# Nanobody mutations against a Bacillota acyl carrier protein

A serine in a conserved Asp-Ser-Leu motif marks this acyl carrier protein from Bacillota, being the usual attachment point for the family's phosphopantetheine arm. The starting binder, a 123-residue nanobody, was modelled against that serine and the neighboring helices and loops. Every structure and outcome here was computed, and none was measured.

Target: MDYLETVIDLISKNLEVPKEKLNAQTDIVNDLDADSLDLVEMVMNIEDEFDIQIDDDVLVNLHTIGDVARELEELDTNR

Starting nanobody: QVQLQESGGGLVQAGGSLRLSCTASGRTNAIMATGWFRQAPGKEREFVATVDVLRGRTDYADSVKGRFTISRDNAKNTVYLQMNSLKPEDTAVYYCAAGIRFVGVRVEDYDYWGQGTQVTVSS

Backbone model:
């Protein structure tokens, strides 16, 4: 599975941002102006899609789309 | 874009209680977590407590666990710190802080800060 592409697709859909404007270095808060509802919905959608629960200790380190993809791959493949 | 105003500080005897309030204004829908930090003279600002939006989870510094309680009133955009069984060691300026991403217990995790309110605990 291409986790980076999967996360880009999910964020593009949830925030209504063209995929062409998203890459691994995109900061979800600073570059996309995501608010608290956006972030909560993103986490919930990821957790539902992959049937996982992301610990708070992991969440605090997720700043970019690339960060999310790397942690998601680790959680999904090591469960 | 977020302004924070603390209130409720003051002078209290050891063993007493105070309730601090932090009211947020501006772009309050961006706030992911609100916390309290404190700074005694000559010391670095240290974490006290935090509460987040995602799961309503709270965390506390070991030095205040069981004595302090953080809570949130979303209708008033206000976070409270109930401080019980106060000790002279709790004397400090208390700062409210808000983060617009997921935060932990570090000062650098928080993006917006209040001006601080003085808490003085006498013996």
């Amino acid at each position: 599975m291409d986790y980076l592409e999967t996360v880009i697709d999910l964020i593009s859909k949830n925030l209504e941002v063209p995929k062409e404007k998203l890459n691994a270095q995109t900061d979800i808060v600073n570059d996309l102006d995501a608010d608290s509802l956006d972030l909560v919905e993103m986490v919930m959608n990821i957790e539902d899609e992959f049937d996982i629960q992301i610990d708070d200790d992991v969440l605090v380190n997720l700043h970019t789309i690339g960060d999310v993809a790397r942690e998601l791959e680790e959680l999904d493949t090591n469960r | 874009q977020v302004q924070l105003q603390e209130s409720g500080g003051g002078l209290v005897q050891a063993g007493g209680s105070l309730r601090l309030s932090c009211t947020a204004s501006g772009r309050t829908n961006a706030i992911m977590a609100t916390g309290w930090f404190r700074q005694a003279p000559g010391k670095e600002r240290e974490f006290v407590a935090t509460v987040d939006v995602l799961r309503g989870r709270t965390d506390y510094a070991d030095s205040v666990k069981g004595r302090f309680t953080i809570s949130r009133d979303n209708a008033k955009n206000t976070v409270y710190l109930q401080m019980n069984s106060l000790k002279p060691e709790d004397t400090a300026v208390y700062y409210c802080a808000a983060g617009i991403r997921f935060v932990g217990v570090r000062v650098e995790d928080y993006d917006y800060w209040g001006q601080g309110t003085q808490v003085t605990v006498s013996s």

Numbering runs sequentially along each chain and follows no antibody scheme. Each variant added binder mutations to the working design, the best one up to that point.

## V53F and R57Y

In CDR2, V53 grazed target V40, while R57 lay against target D56 and formed a salt bridge with it. The variant was predicted to perform far worse than the starting design and was dropped. No reliable pose emerged. Lost charge pairing or crowding by the new rings could have been responsible.

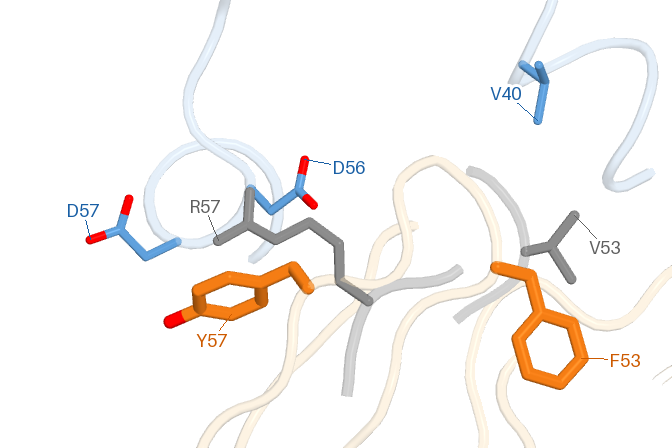
R57Y and V53F near target V40, D56 and D57, with old side chains gray, new ones orange and target residues blue. Throughout, dashed lines are the polar contacts of just the one model drawn; some don't hold up in repeat predictions, and the text doesn't count them.

## L54F

L54 in CDR2 rested on target V40 and V43. Introducing phenylalanine greatly raised predicted affinity, and this became the working design. The ring kept those contacts and reached target M44 and L59, probably covering the hydrophobic surface more fully.

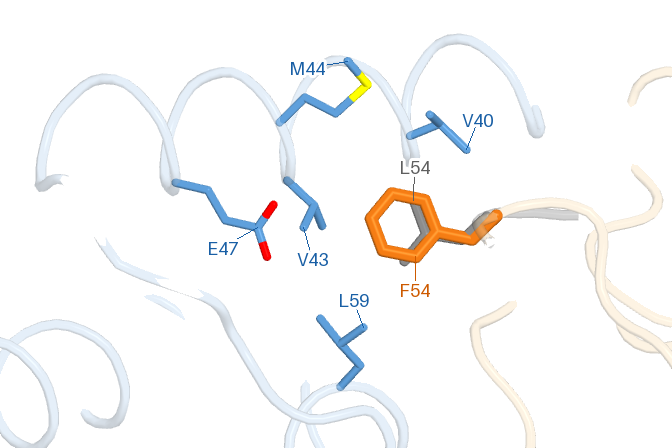
L54F beside target V40, V43, M44, E47 and L59.

## N29V and R101L

The backbone of N29 in CDR1 hydrogen-bonded to target S36. R101 in CDR3 formed a salt bridge with target D27, hydrogen-bonded to N30 and leaned on V29 and H63. Grafting on both mutations sharply loosened the predicted grip, and they were discarded. The complex could not be placed with confidence. Leucine cannot supply arginine's polar bonds, but either mutation may have contributed.

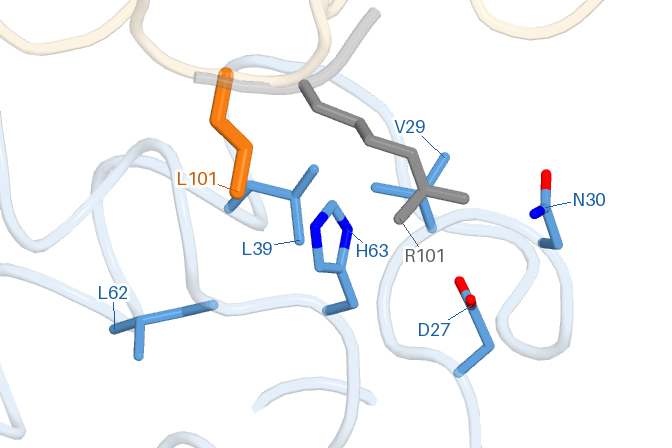
R101L among target D27, V29, N30, L39, L62 and H63.

## N29T and R57P

These mutations replaced N29, bonded to target S36, and R57, paired with target D56. Modelled binding became much looser, so neither was kept. There was no dependable pose to inspect. Proline removed a charge and may have distorted CDR2, though its effect could not be separated from threonine's.

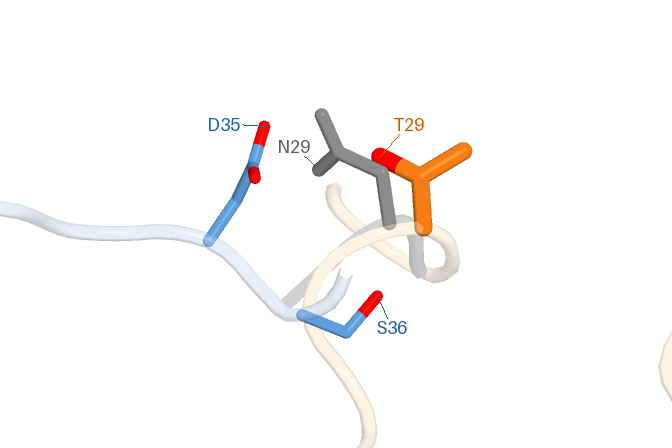
N29T near target D35 and S36, with the variant laid onto the earlier design's pose.

## F54D and F102A

F54 covered target V40, V43, M44 and L59, and F102 in CDR3 covered target L39, V43, L59 and V60. The variant lost heavily to the working design on predicted affinity and was set aside. Its pose was uncertain, plausibly because a charge and a methyl group had replaced both rings on the hydrophobic patch.

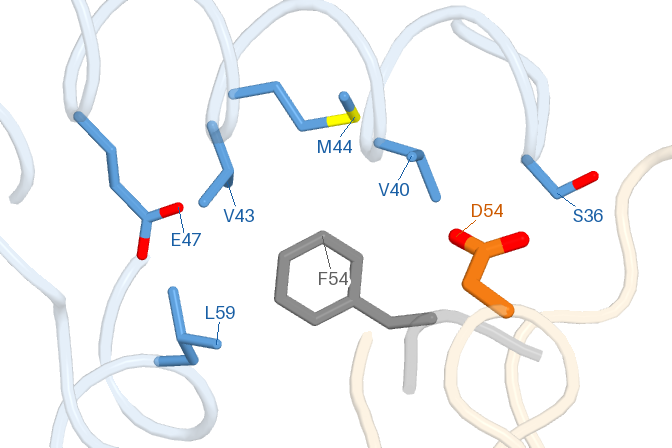
F54D near target S36, V40, V43, M44, E47 and L59, with the variant laid onto the earlier design's pose.

## A30K

A30 in CDR1 only brushed target D35 and S36. Lysine strengthened predicted binding and joined the working design. It formed a salt bridge with target D33, hydrogen-bonded to the backbone of D33 and A34, and lay against D35. Binder R27 also gained a salt bridge to D33. A long, positive side chain appeared to suit this acidic loop.

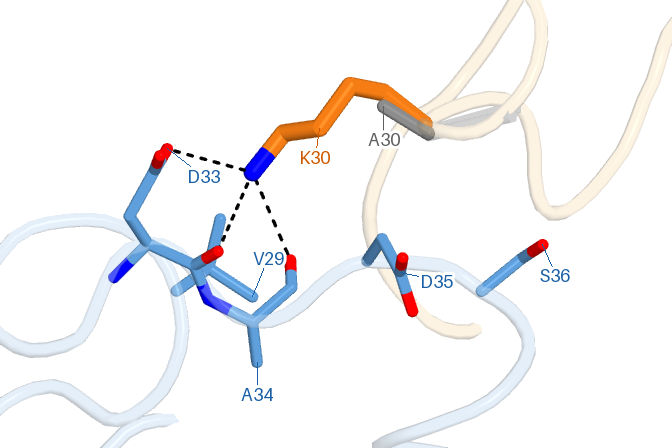
A30K beside target V29, D33, A34, D35 and S36.

## F102I

F102 sat on the hydrophobic patch around target L39, V43 and L59. The isoleucine variant performed far worse in the prediction and was dropped. It yielded no trustworthy pose, suggesting that hydrophobicity was insufficient without the ring's reach and flat shape.

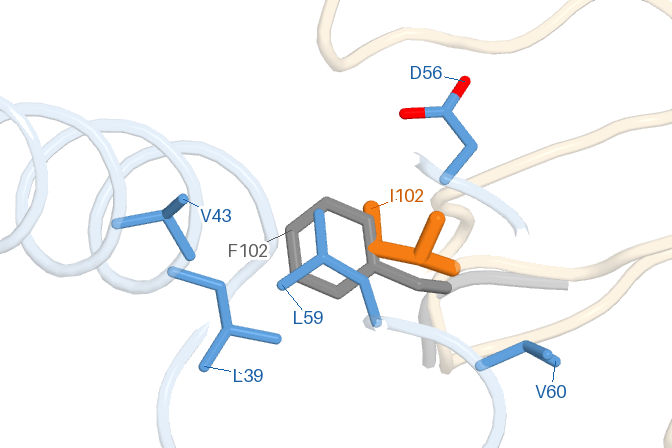
F102I near target L39, V43, D56, L59 and V60.

## R27K and R57L

R27 in CDR1 formed a salt bridge with target D33, as R57 did with target D56. Introducing the pair greatly lowered predicted affinity, and the working design stood. K27 found no lasting contact despite its charge, and L57 touched D56 without being able to pair with it. Either lost bridge could have mattered.

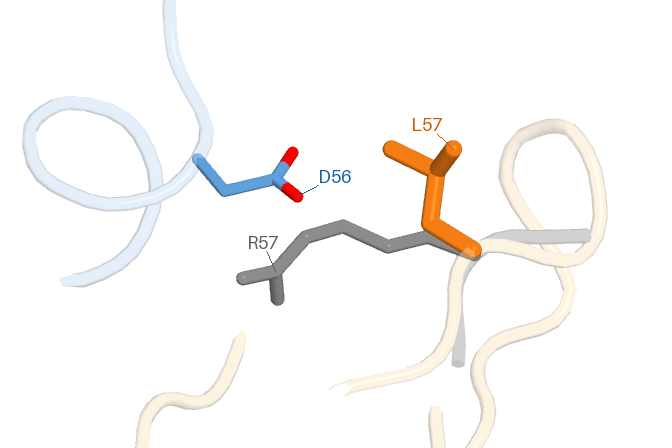
R57L beside target D56.

## M32F

M32 in CDR1 lay against target S36 and L39. Phenylalanine loosened the modelled grip and was not kept. It touched the same residues, but binder F102 lost contact with L39, so the rigid ring may have disturbed packing that flexible methionine allowed.

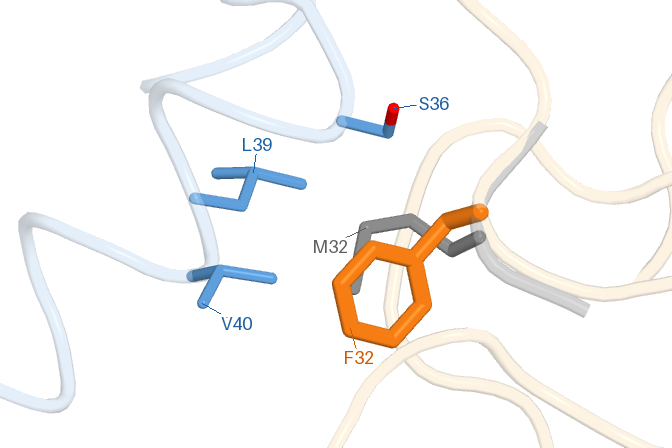
M32F near target S36, L39 and V40.

## I100L

I100 in CDR3 rested on target V29. With leucine, predicted binding was much looser, and the mutation was discarded. The V29 contact survived, but binder R101 lost its hydrogen bond to target N30. Isoleucine's branching may have helped position its neighbor, although that hardly explained so large a drop.

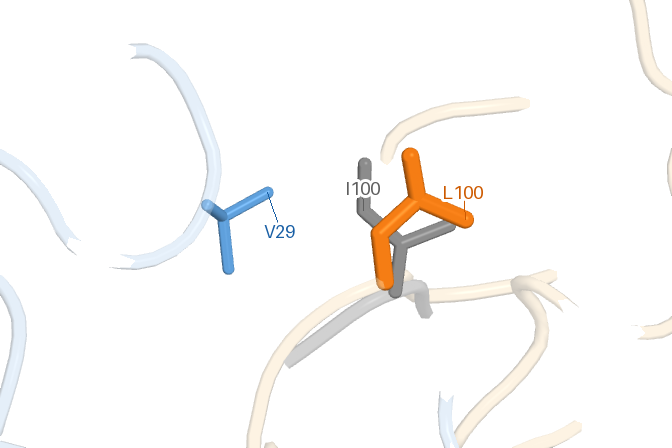
I100L beside target V29.

## N29P

N29 hydrogen-bonded to target D35 and, through its backbone, to S36. The proline variant lost by a wide margin on predicted affinity and was dropped. The S36 bonds remained, but the D35 bond disappeared, as did the bond from binder K30 to the target D33 backbone. Asparagine probably helped seat CDR1 on this loop.

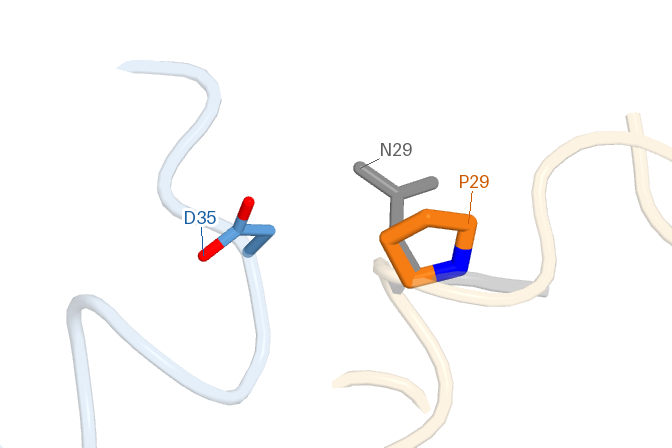
N29P beside target D35.

## F54V

F54 now lay on target V40, V43 and L59. Valine weakened predicted binding, so phenylalanine stayed. V54 touched only target S36 and V40. Elsewhere, binder N29 lost its bond to target D35, R55 its bridge to target E47, and R57 its packing against target D56. The shorter side chain seemed to let the pose shift.

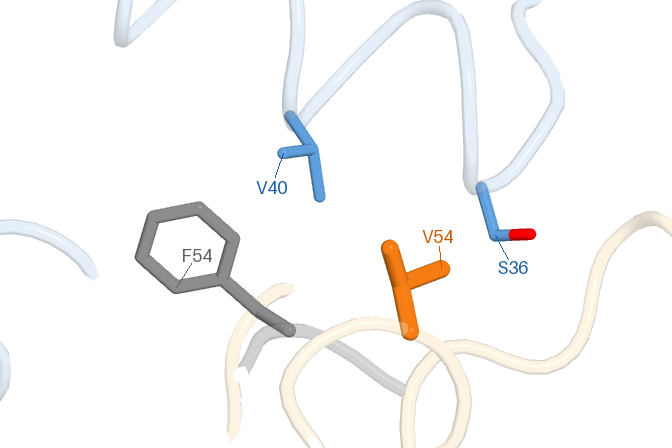
F54V near target S36 and V40, with the old binder laid onto the new pose.

## D52R and D109E

Neither D52 in CDR2 nor D109 in CDR3 made a persistent target contact. The variant was predicted to perform better and became the working design. R52 just reached target D56, and E109 grazed target V60. Reversing a negative charge near D56 may have helped, but these faint contacts could not assign the gain to either mutation.

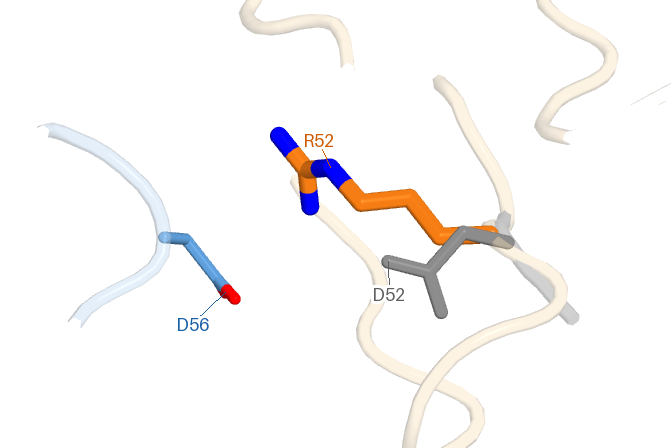
D52R near target D56.

## R52E

R52 made glancing contact with target D56. Introducing glutamate lowered predicted affinity, and arginine was retained. E52 put a negative charge close to D56, making repulsion a likely cause. This supported arginine over an acid here while leaving the contribution of E109 open.

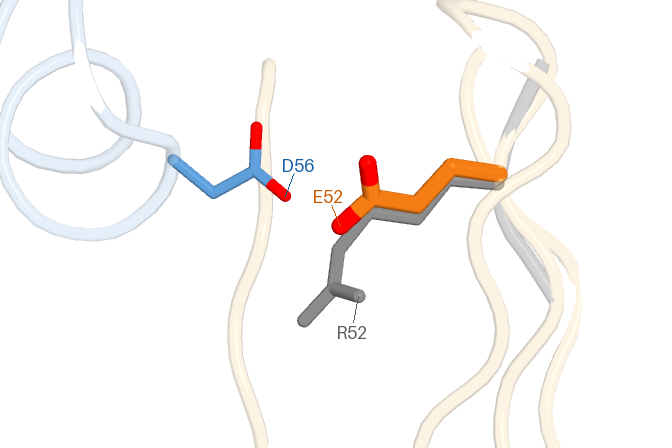
R52E near target D56.

## F102Y

F102 pressed against target L39, V43 and L59. Adding the hydroxyl loosened the predicted grip, and the variant was set aside. Y102 hydrogen-bonded to target D56 and lay on D56, L59 and V60, leaving L39 and V43. Binder R52 gained a bridge to D56, but binder D59 also approached that acid, and N29 and K30 lost hydrogen bonds to the target's acidic loop. The hydroxyl apparently drew the ring off its hydrophobic seat.

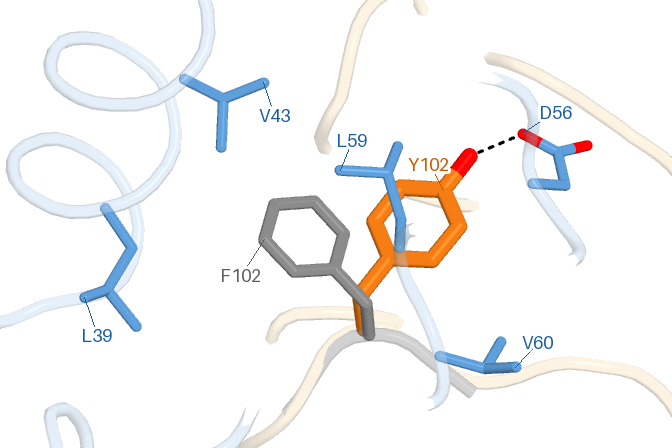
F102Y among target L39, V43, D56, L59 and V60.

## F54W and R55Y

F54 covered target V40, V43 and L59. Its neighbor R55 formed salt bridges with target E47 and D56, touched Q53 and hydrogen-bonded to the I54 backbone. Modelled binding was looser with both mutations, and neither was kept. W54 gained a hydrogen bond to D56 but left V43, while Y55 only skimmed M44 and E47. Binder N29 and K30 also lost hydrogen bonds. The missing salt bridges were a plausible cause, though tryptophan's bulk may have contributed.

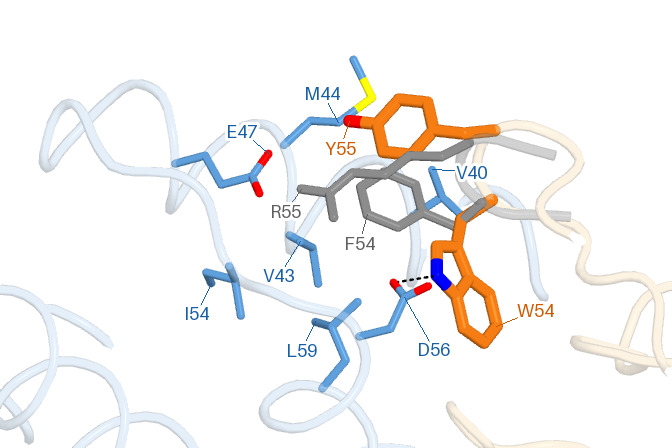
F54W and R55Y near target V40, V43, M44, E47, I54, D56 and L59.

## G104Q

G104 in CDR3 lightly touched target V60. The glutamine variant roughly tied on predicted affinity and was not carried forward. Q104 lay against target D56 and V60, so there seemed to be room for a side chain but little benefit from this one.

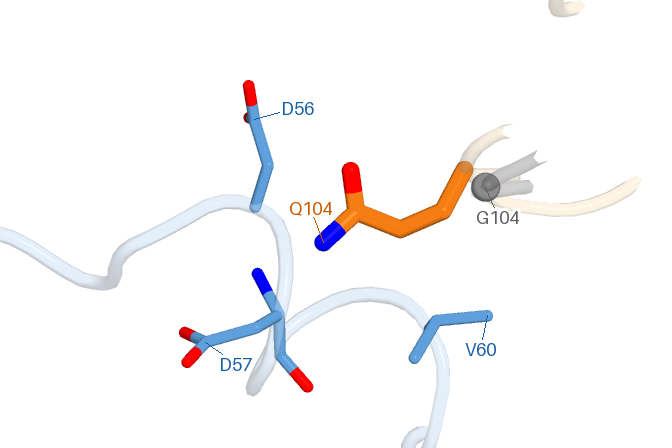
G104Q near target D56, D57 and V60.

## The final design and what the target favored

The best design carried A30K, D52R, L54F and D109E. It had a confidently modelled interface and was predicted to bind far better than the start.

Final nanobody: QVQLQESGGGLVQAGGSLRLSCTASGRTNKIMATGWFRQAPGKEREFVATVRVFRGRTDYADSVKGRFTISRDNAKNTVYLQMNSLKPEDTAVYYCAAGIRFVGVRVEEYDYWGQGTQVTVSS

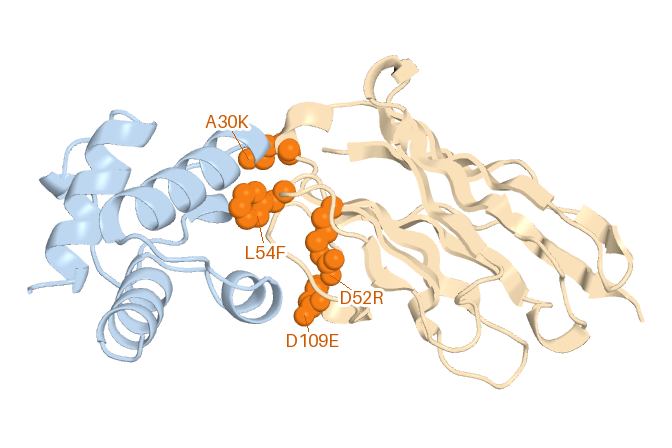
The final complex, with the target pale blue, the binder pale orange and side chains that differ from the start as orange spheres.

The predictions favored phenylalanine at binder positions 54 and 102, over the hydrophobic patch of target L39, V40, V43 and L59. Aliphatic replacements did worse at both, as did tyrosine at 102. Beside them, flexible M32 on target L39 and branched I100 on target V29 were preferred to phenylalanine and leucine.

Around that patch, the predictions favored positive and hydrogen-bonding side chains. Binder R27, N29 and K30 held the target from D33 to S36, R55 and R57 engaged its E47 and D56 region, and R101 met its D27 and N30. Those arginines were only replaced alongside other mutations, so their individual importance remained uncertain. The computed outcomes argued against an acid at binder position 52, proline at 29, and trading hydrophobic coverage or salt bridges for a new hydrogen bond to target D56.